A methionine midway along one helix of CpxP, a repressor from Enterobacterales, offers a binder a flexible, greasy side chain to settle against. More hydrophobic residues surround it, with charged and polar ones mixed in.

The target sequence is: MQQARHEQPPVNVSELETMHRLVTAENFDENAVRAQAEKMANEQIARQVEMAKVRNQMYRLLTPEQQAVFKRETSTTNGAVA

The starting design, a 73-residue minibinder with two helices, is: MSAFLEYERALREFRRALREYERVVRENADRPGDPRAIAQRRSALSALIGNFRRLTPAYDRMQRARAERMRRD

Predicted starting complex, target first:
């Protein structure tokens, strides 16, 4: 890709713009919409998996006390480092 | 737009901090009881925790922005 879109916003913003163009097109292309929806769904799955990995990496570095808090509510509380 | 950019930056900074932490752990592996090595590891972990604290809300903001955009379209 040699166009200006190489300095583009994050991929997820670009894909939202693509779906918008398909939805507002004069002719509705169901196959293109399906393909775009699948791509966006796969990207969202990948993001959720990535954040799950990140949370697990942090969890494994926490003290047992911090881990108990992480499990009960949200992750890290400030200042509790073993 | 800016929520997506903020998330991407925060994720990149977290990955950098994680690589730094892993490097510090590896470089100090032969000095487990050395106070200087212990302090370096603790400092790198603190920085990583700081990046994680920034990343978590940035992810949440990005997800809310994505959901709002999809609701409108």
């Amino acid at each position: 890709m040699q166009q200006a879109r190489h300095e583009q916003p994050p991929v997820n913003v670009s894909e939202l713009e693509t779906m918008h163009r398909l939805v507002t097109a004069e002719n509705f292309d169901e196959n293109a919409v399906r393909a775009q929806a699948e791509k966006m769904a796969n990207e969202q799955i990948a993001r959720q998996v990535e954040m799950a990995k990140v949370r697990n990496q942090m969890y494994r570095l926490l003290t047992p006390e911090q881990q108990a808090v992480f499990k009960r509510e949200t992750s890290t509380t400030n200042g509790a480092v073993a | 737009m800016s929520a997506f950019l903020e998330y991407e930056r925060a994720l990149r900074e977290f990955r950098r901090a994680l690589r730094e932490y892993e490097r510090v752990v590896r470089e100090n592996a032969d000095r487990p009881g050395d106070p200087r090595a212990i302090a370096q590891r603790r400092s790198a972990l603190s920085a990583l925790i700081g990046n994680f604290r920034r990343l978590t809300p940035a992810y949440d903001r990005m997800q809310r922005a994505r959901a709002e955009r999809m609701r409108r379209d």

Every structure and outcome here is a computed prediction, and none has been checked by experiment. Each round alters the current lead, meaning the best design so far, and is judged against it.

Q: Binder Y59 rests on target R47 and M51, while binder R66 hydrogen-bonds to target Q44. What does Y59D+R66N do?

A: Predicted affinity is lower, so the starting design stays. D59 still touches M51 and forms a salt bridge with target R55, and N66 bonds to target N12 instead. These polar links apparently fail to replace the lost contacts, though neither change can be blamed alone.

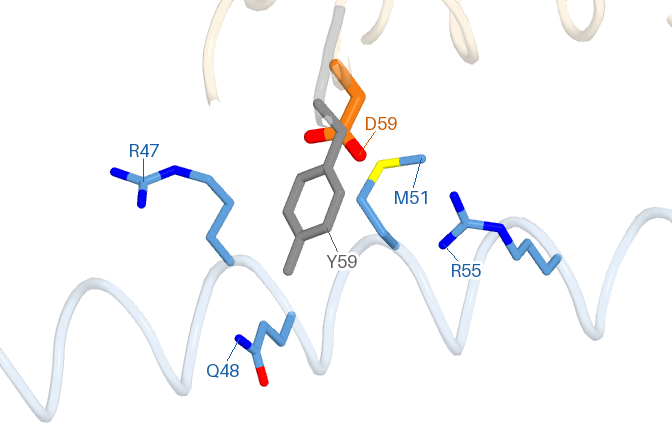
Y59D, with the old side chain in gray, the new one in orange, and target R47, Q48, M51 and R55 in blue. In every panel, a dashed line is a polar contact in that particular model; the text follows the consensus of the predictions, so the two can differ.

Q: What about Y59A alone, at that same spot against target R47 and M51?

A: The modelled interaction gets much weaker, and no reliable bound arrangement emerges. Alanine is probably too short to cover the surface beneath the ring, and it lacks aspartate's option of a salt bridge.

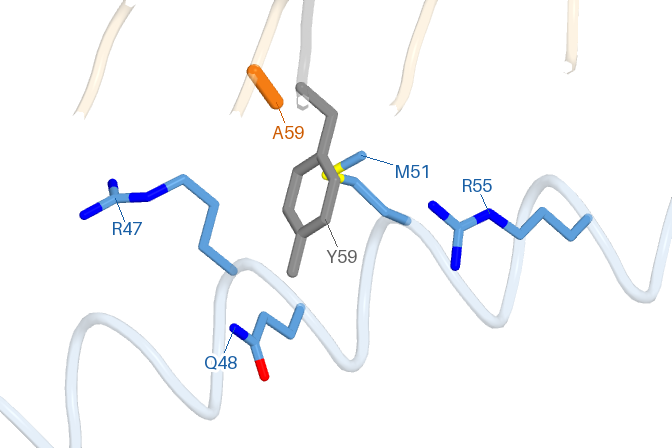
Y59A beside target R47, Q48, M51 and R55.

Q: On the binder's first helix, F4 touches target P10, N12 and V13, and F14 touches target V54 and M58. How does F4L+F14G fare?

A: Predicted affinity drops sharply, leaving the binder's placement uncertain. Two rings disappear and glycine tends to loosen helices, so either change could be responsible.

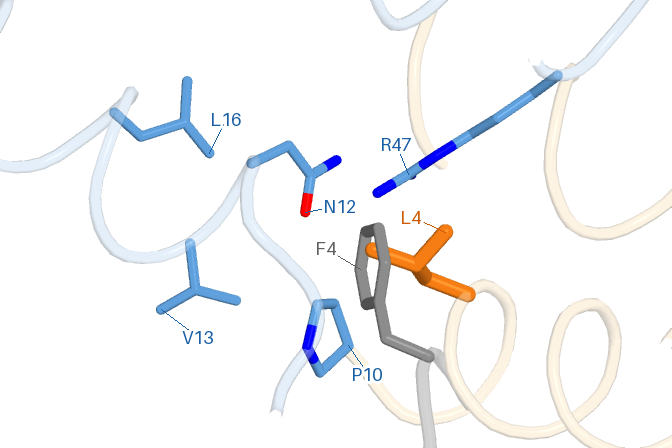
F4L with target P10, N12, V13, L16 and R47.

Q: L55, on the binder's second helix, nestles against target M51 and V54. What happens with L55I?

A: Predicted binding is far weaker. There is no trustworthy complex to inspect, but isoleucine branches closer to the backbone than leucine, which may spoil a close fit despite their equal size.

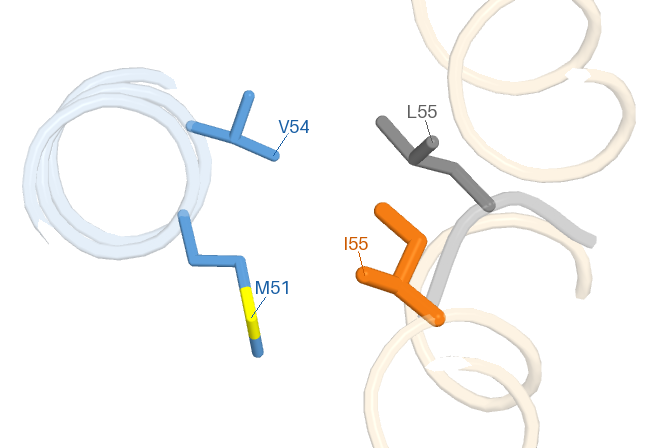
L55I next to target M51 and V54.

Q: Binder I49, on the same helix, leans on target M58. What does I49K bring?

A: Predicted affinity is higher, and K49 joins the current lead. It only grazes target M58, L62 and Q66, so contacts do not readily explain the gain. Lysine may simply suit a partly exposed helical position.

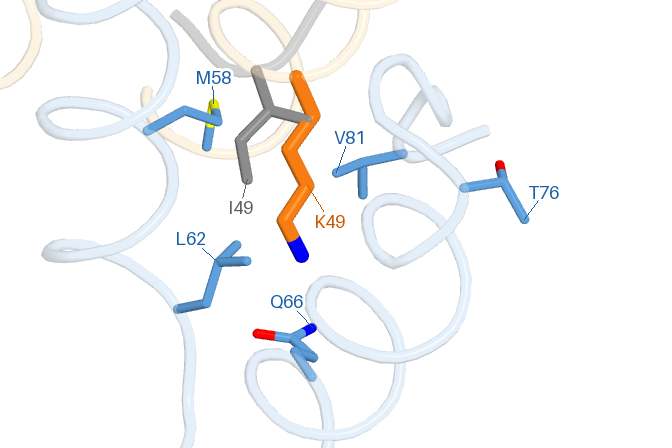
I49K with nearby target residues, including M58, L62 and Q66.

Q: Binder E13, on the first helix, has no lasting contact with the target. Does E13N matter?

A: The modelled interaction is about the same, and the change is left behind. N13 makes no steady contact either, which likely explains the indifference.

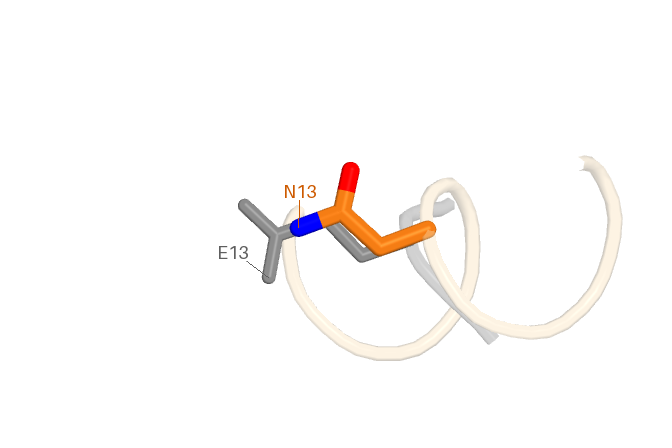
E13N, with no target residue near enough to draw.

Q: Binder Q63, on the second helix, hydrogen-bonds to target Q44. What follows from Q63L?

A: The modelled interaction gets weaker. L63 finds no stable partner, and elsewhere binder L5 loses target P10 while binder L55 gains contact with target V54. Leucine's side chain cannot hydrogen-bond, the likeliest reason for the decline.

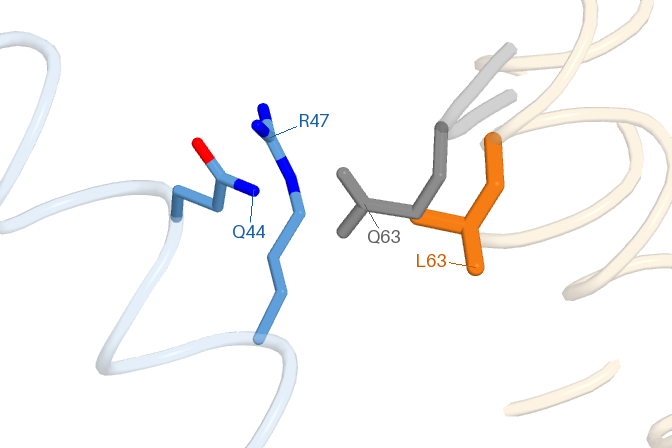
Q63L near target Q44 and R47.

Q: On the binder's second helix, L48 sits against target M58 and R69 against target L16. Where does L48V+R69G land?

A: Predicted affinity rises, and both changes carry forward. V48 keeps the M58 contact, while G69 hardly reaches L16. No added contact accounts for the result, and the credit cannot be divided.

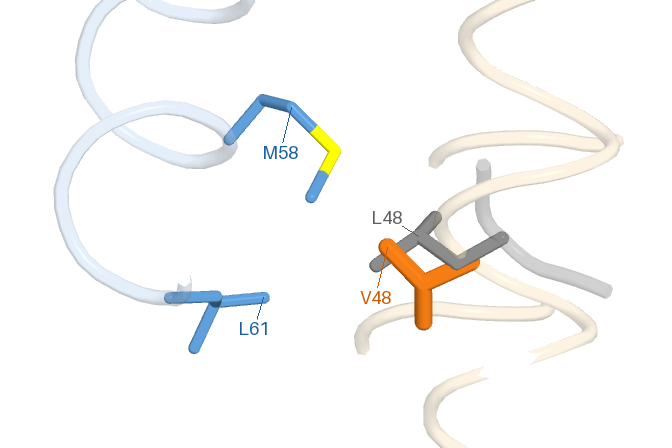
L48V beside target M58 and L61.

Q: Binder R66 lies along target Q44 and hydrogen-bonds to it. What does R66K do?

A: Predicted affinity holds level, so arginine stays. K66 preserves the hydrogen bond, and binder Y7 gains one to target E50. Either long, positive side chain seems able to serve Q44.

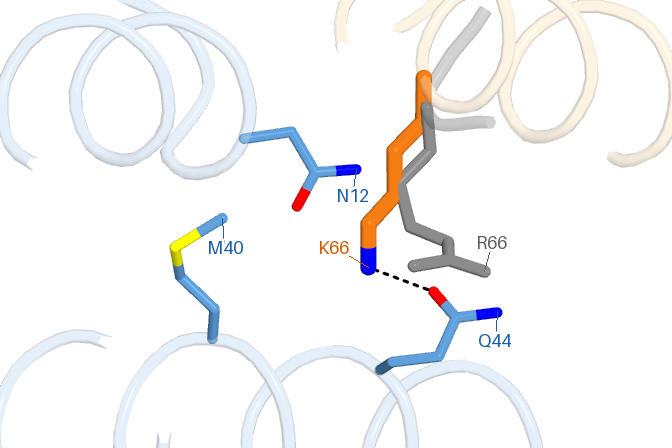
R66K with target N12, M40 and Q44.

Q: How about F4R, replacing the binder ring that covers target P10, N12 and V13?

A: There is little difference in modelled binding, and F4 remains. R4 shifts to target V11 and R47, putting two positive charges close together. Binder E8 gains a salt bridge to R47 as binder R15 loses its bridge to target E50, so gains and losses may cancel.

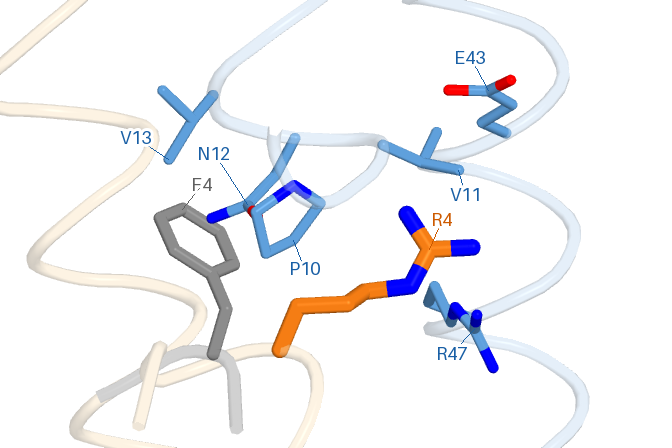
F4R among target P10, V11, N12, V13, E43 and R47.

Q: D73, in the loop that ends the binder, just brushes target L16, M19 and H20. What comes of D73L?

A: The modelled interaction gets stronger, and L73 enters the current lead. It settles against M19 and H20. This largely nonpolar patch probably welcomes leucine more than a carboxylate, which is costly to pull out of water.

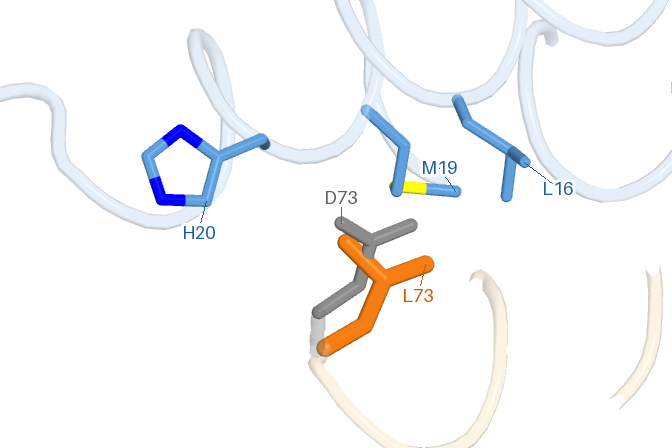
D73L alongside target L16, M19 and H20.

Q: In the current lead, binder Y59 rests on target M51. What is the effect of Y59F?

A: Predicted affinity is essentially unchanged, and tyrosine is retained. F59 still covers M51, while binder E8 pairs with target R47 and binder Q63 bonds to target Q48. Together with the alanine result, this suggests that the ring matters and its hydroxyl is optional.

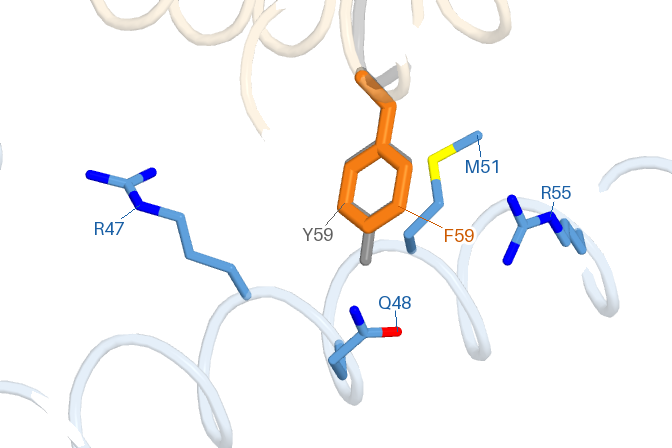
Y59F with target R47, Q48, M51 and R55.

Q: Binder F14 now touches target V54, and binder R64 has no regular partner on the target. How does F14Y+R64A compare?

A: Modelled binding comes out about even, so neither change is kept. Y14 holds V54 and adds a hydrogen bond to target Q57, while A64 stays unengaged. Binder V48 loses target M58, perhaps offsetting the new bond.

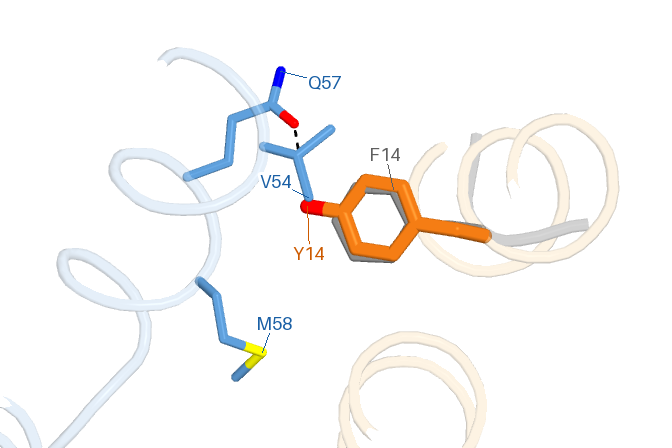
F14Y near target V54, Q57 and M58.

Q: Binder Y7, on the first helix, skims target R47 and E50. What happens with Y7N?

A: The predicted interaction hardly moves, and the current lead stands. N7 has no persistent target contact, suggesting that the tyrosine's light touch contributes little.

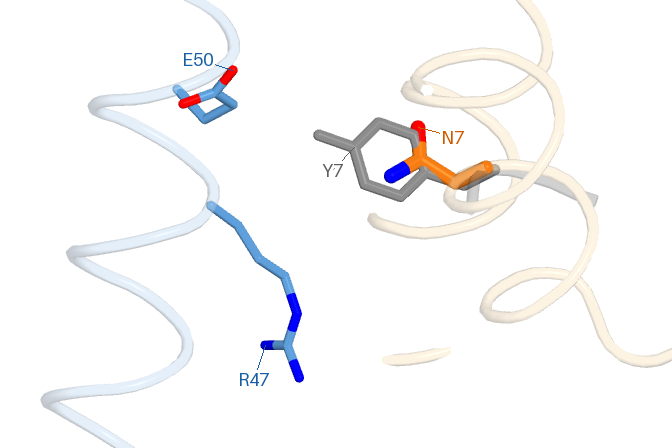
Y7N beside target R47 and E50.

Q: One turn along, binder L11 presses against target E50. What does L11H do?

A: Predicted affinity is similar, and leucine stays. H11 keeps the packing and adds a hydrogen bond to E50, which may only repay the cost of taking polar groups away from water.

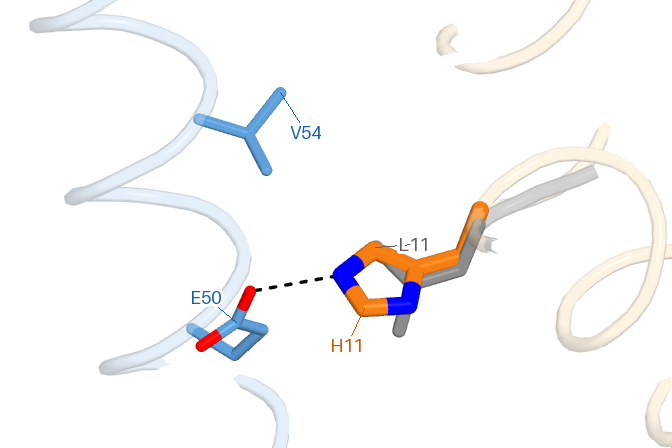
L11H with target E50 and V54.

Q: Back at binder Y7, with its glancing contact to target R47 and E50, what does Y7P do?

A: Predicted affinity is far lower. P7 makes no lasting contact, although binder R66 gains a hydrogen bond to the backbone of target M40. Since asparagine gives up the same ring harmlessly, the likely problem is proline itself, which lacks the backbone hydrogen that helps hold a helix together.

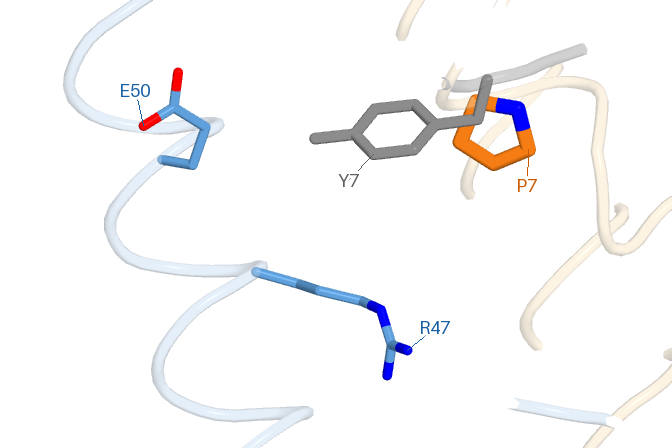
Y7P near target R47 and E50.

Q: Binder M70, late in the second helix, contacts target L16 and M40. How does M70Y fare?

A: The modelled interaction is about as strong as before, and methionine remains. Y70 reaches the same two residues, so this spot appears to accept either bulky side chain.

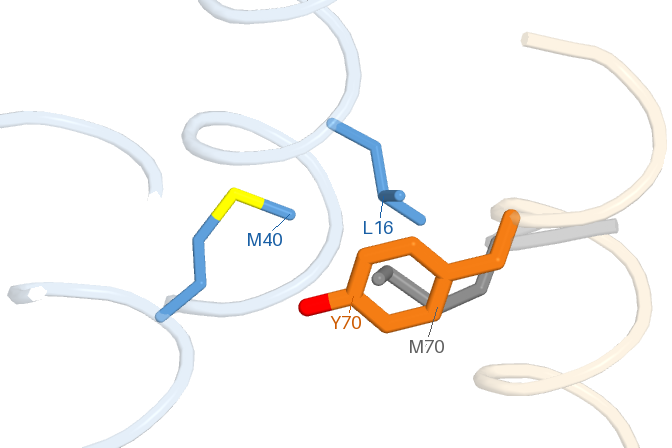
M70Y next to target L16 and M40.

Q: Binder R64, on the second helix, does not consistently touch the target. What about R64M?

A: Predicted affinity stays roughly where it is, and the change is not adopted. M64 also fails to engage, so its hydrophobic side chain presumably has nothing on the target to cover.

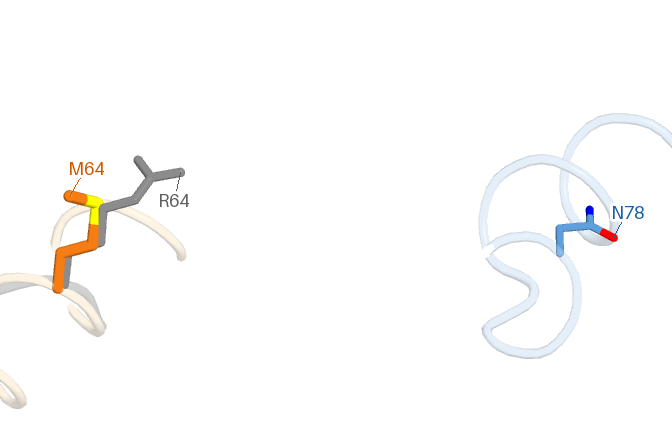
R64M with target N78.

The best design overall carries L48V+I49K+R69G+D73L, and its predicted affinity is far higher than that of the start.

Its sequence is: MSAFLEYERALREFRRALREYERVVRENADRPGDPRAIAQRRSALSAVKGNFRRLTPAYDRMQRARAEGMRRL

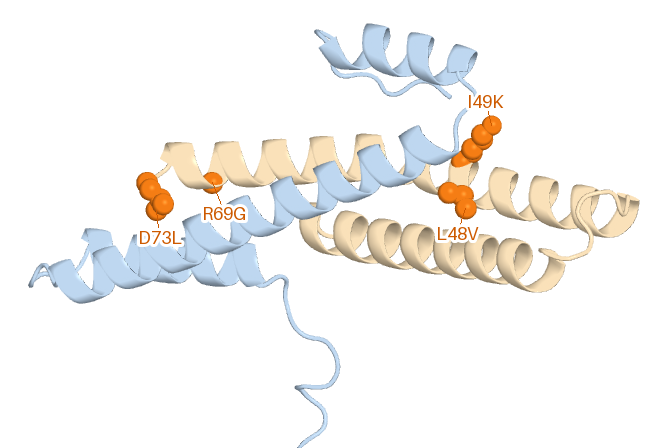
The final complex, with the target in pale blue, the binder in pale orange, and side chains that differ from the start as orange spheres.

So what does CpxP want from a binder? The predictions favor hydrophobic coverage of target M51, V54, M58 and L61. On the binder, that means an aromatic ring at 59 and leucine at 55, with phenylalanine or apparently tyrosine at 14. Binder F52 spans target V54, R55, M58 and F70, and binder Y21 and L45 meet target L61, though no round tests these three. Beside target M58, the preferred binder has lysine at 49 and valine at 48, the latter supported only in combination with glycine at 69.

The predictions also favor covering a second patch, formed by target L16, M19, H20 and M40, with a bulky residue at binder position 70 and leucine rather than aspartate at 73. Between the patches, target Q44 appears best served by hydrogen-bonding partners: glutamine at binder position 63 and arginine or lysine at 66.

The changes to avoid in the binder are shrinking the ring at 59 to alanine, putting isoleucine at 55 or leucine at 63, introducing proline at 7, and the pairs F4L+F14G and Y59D+R66N. Extra hydrogen bonds to target E50 or Q57 are tolerated, but the variants that make them show no clear gain in predicted affinity.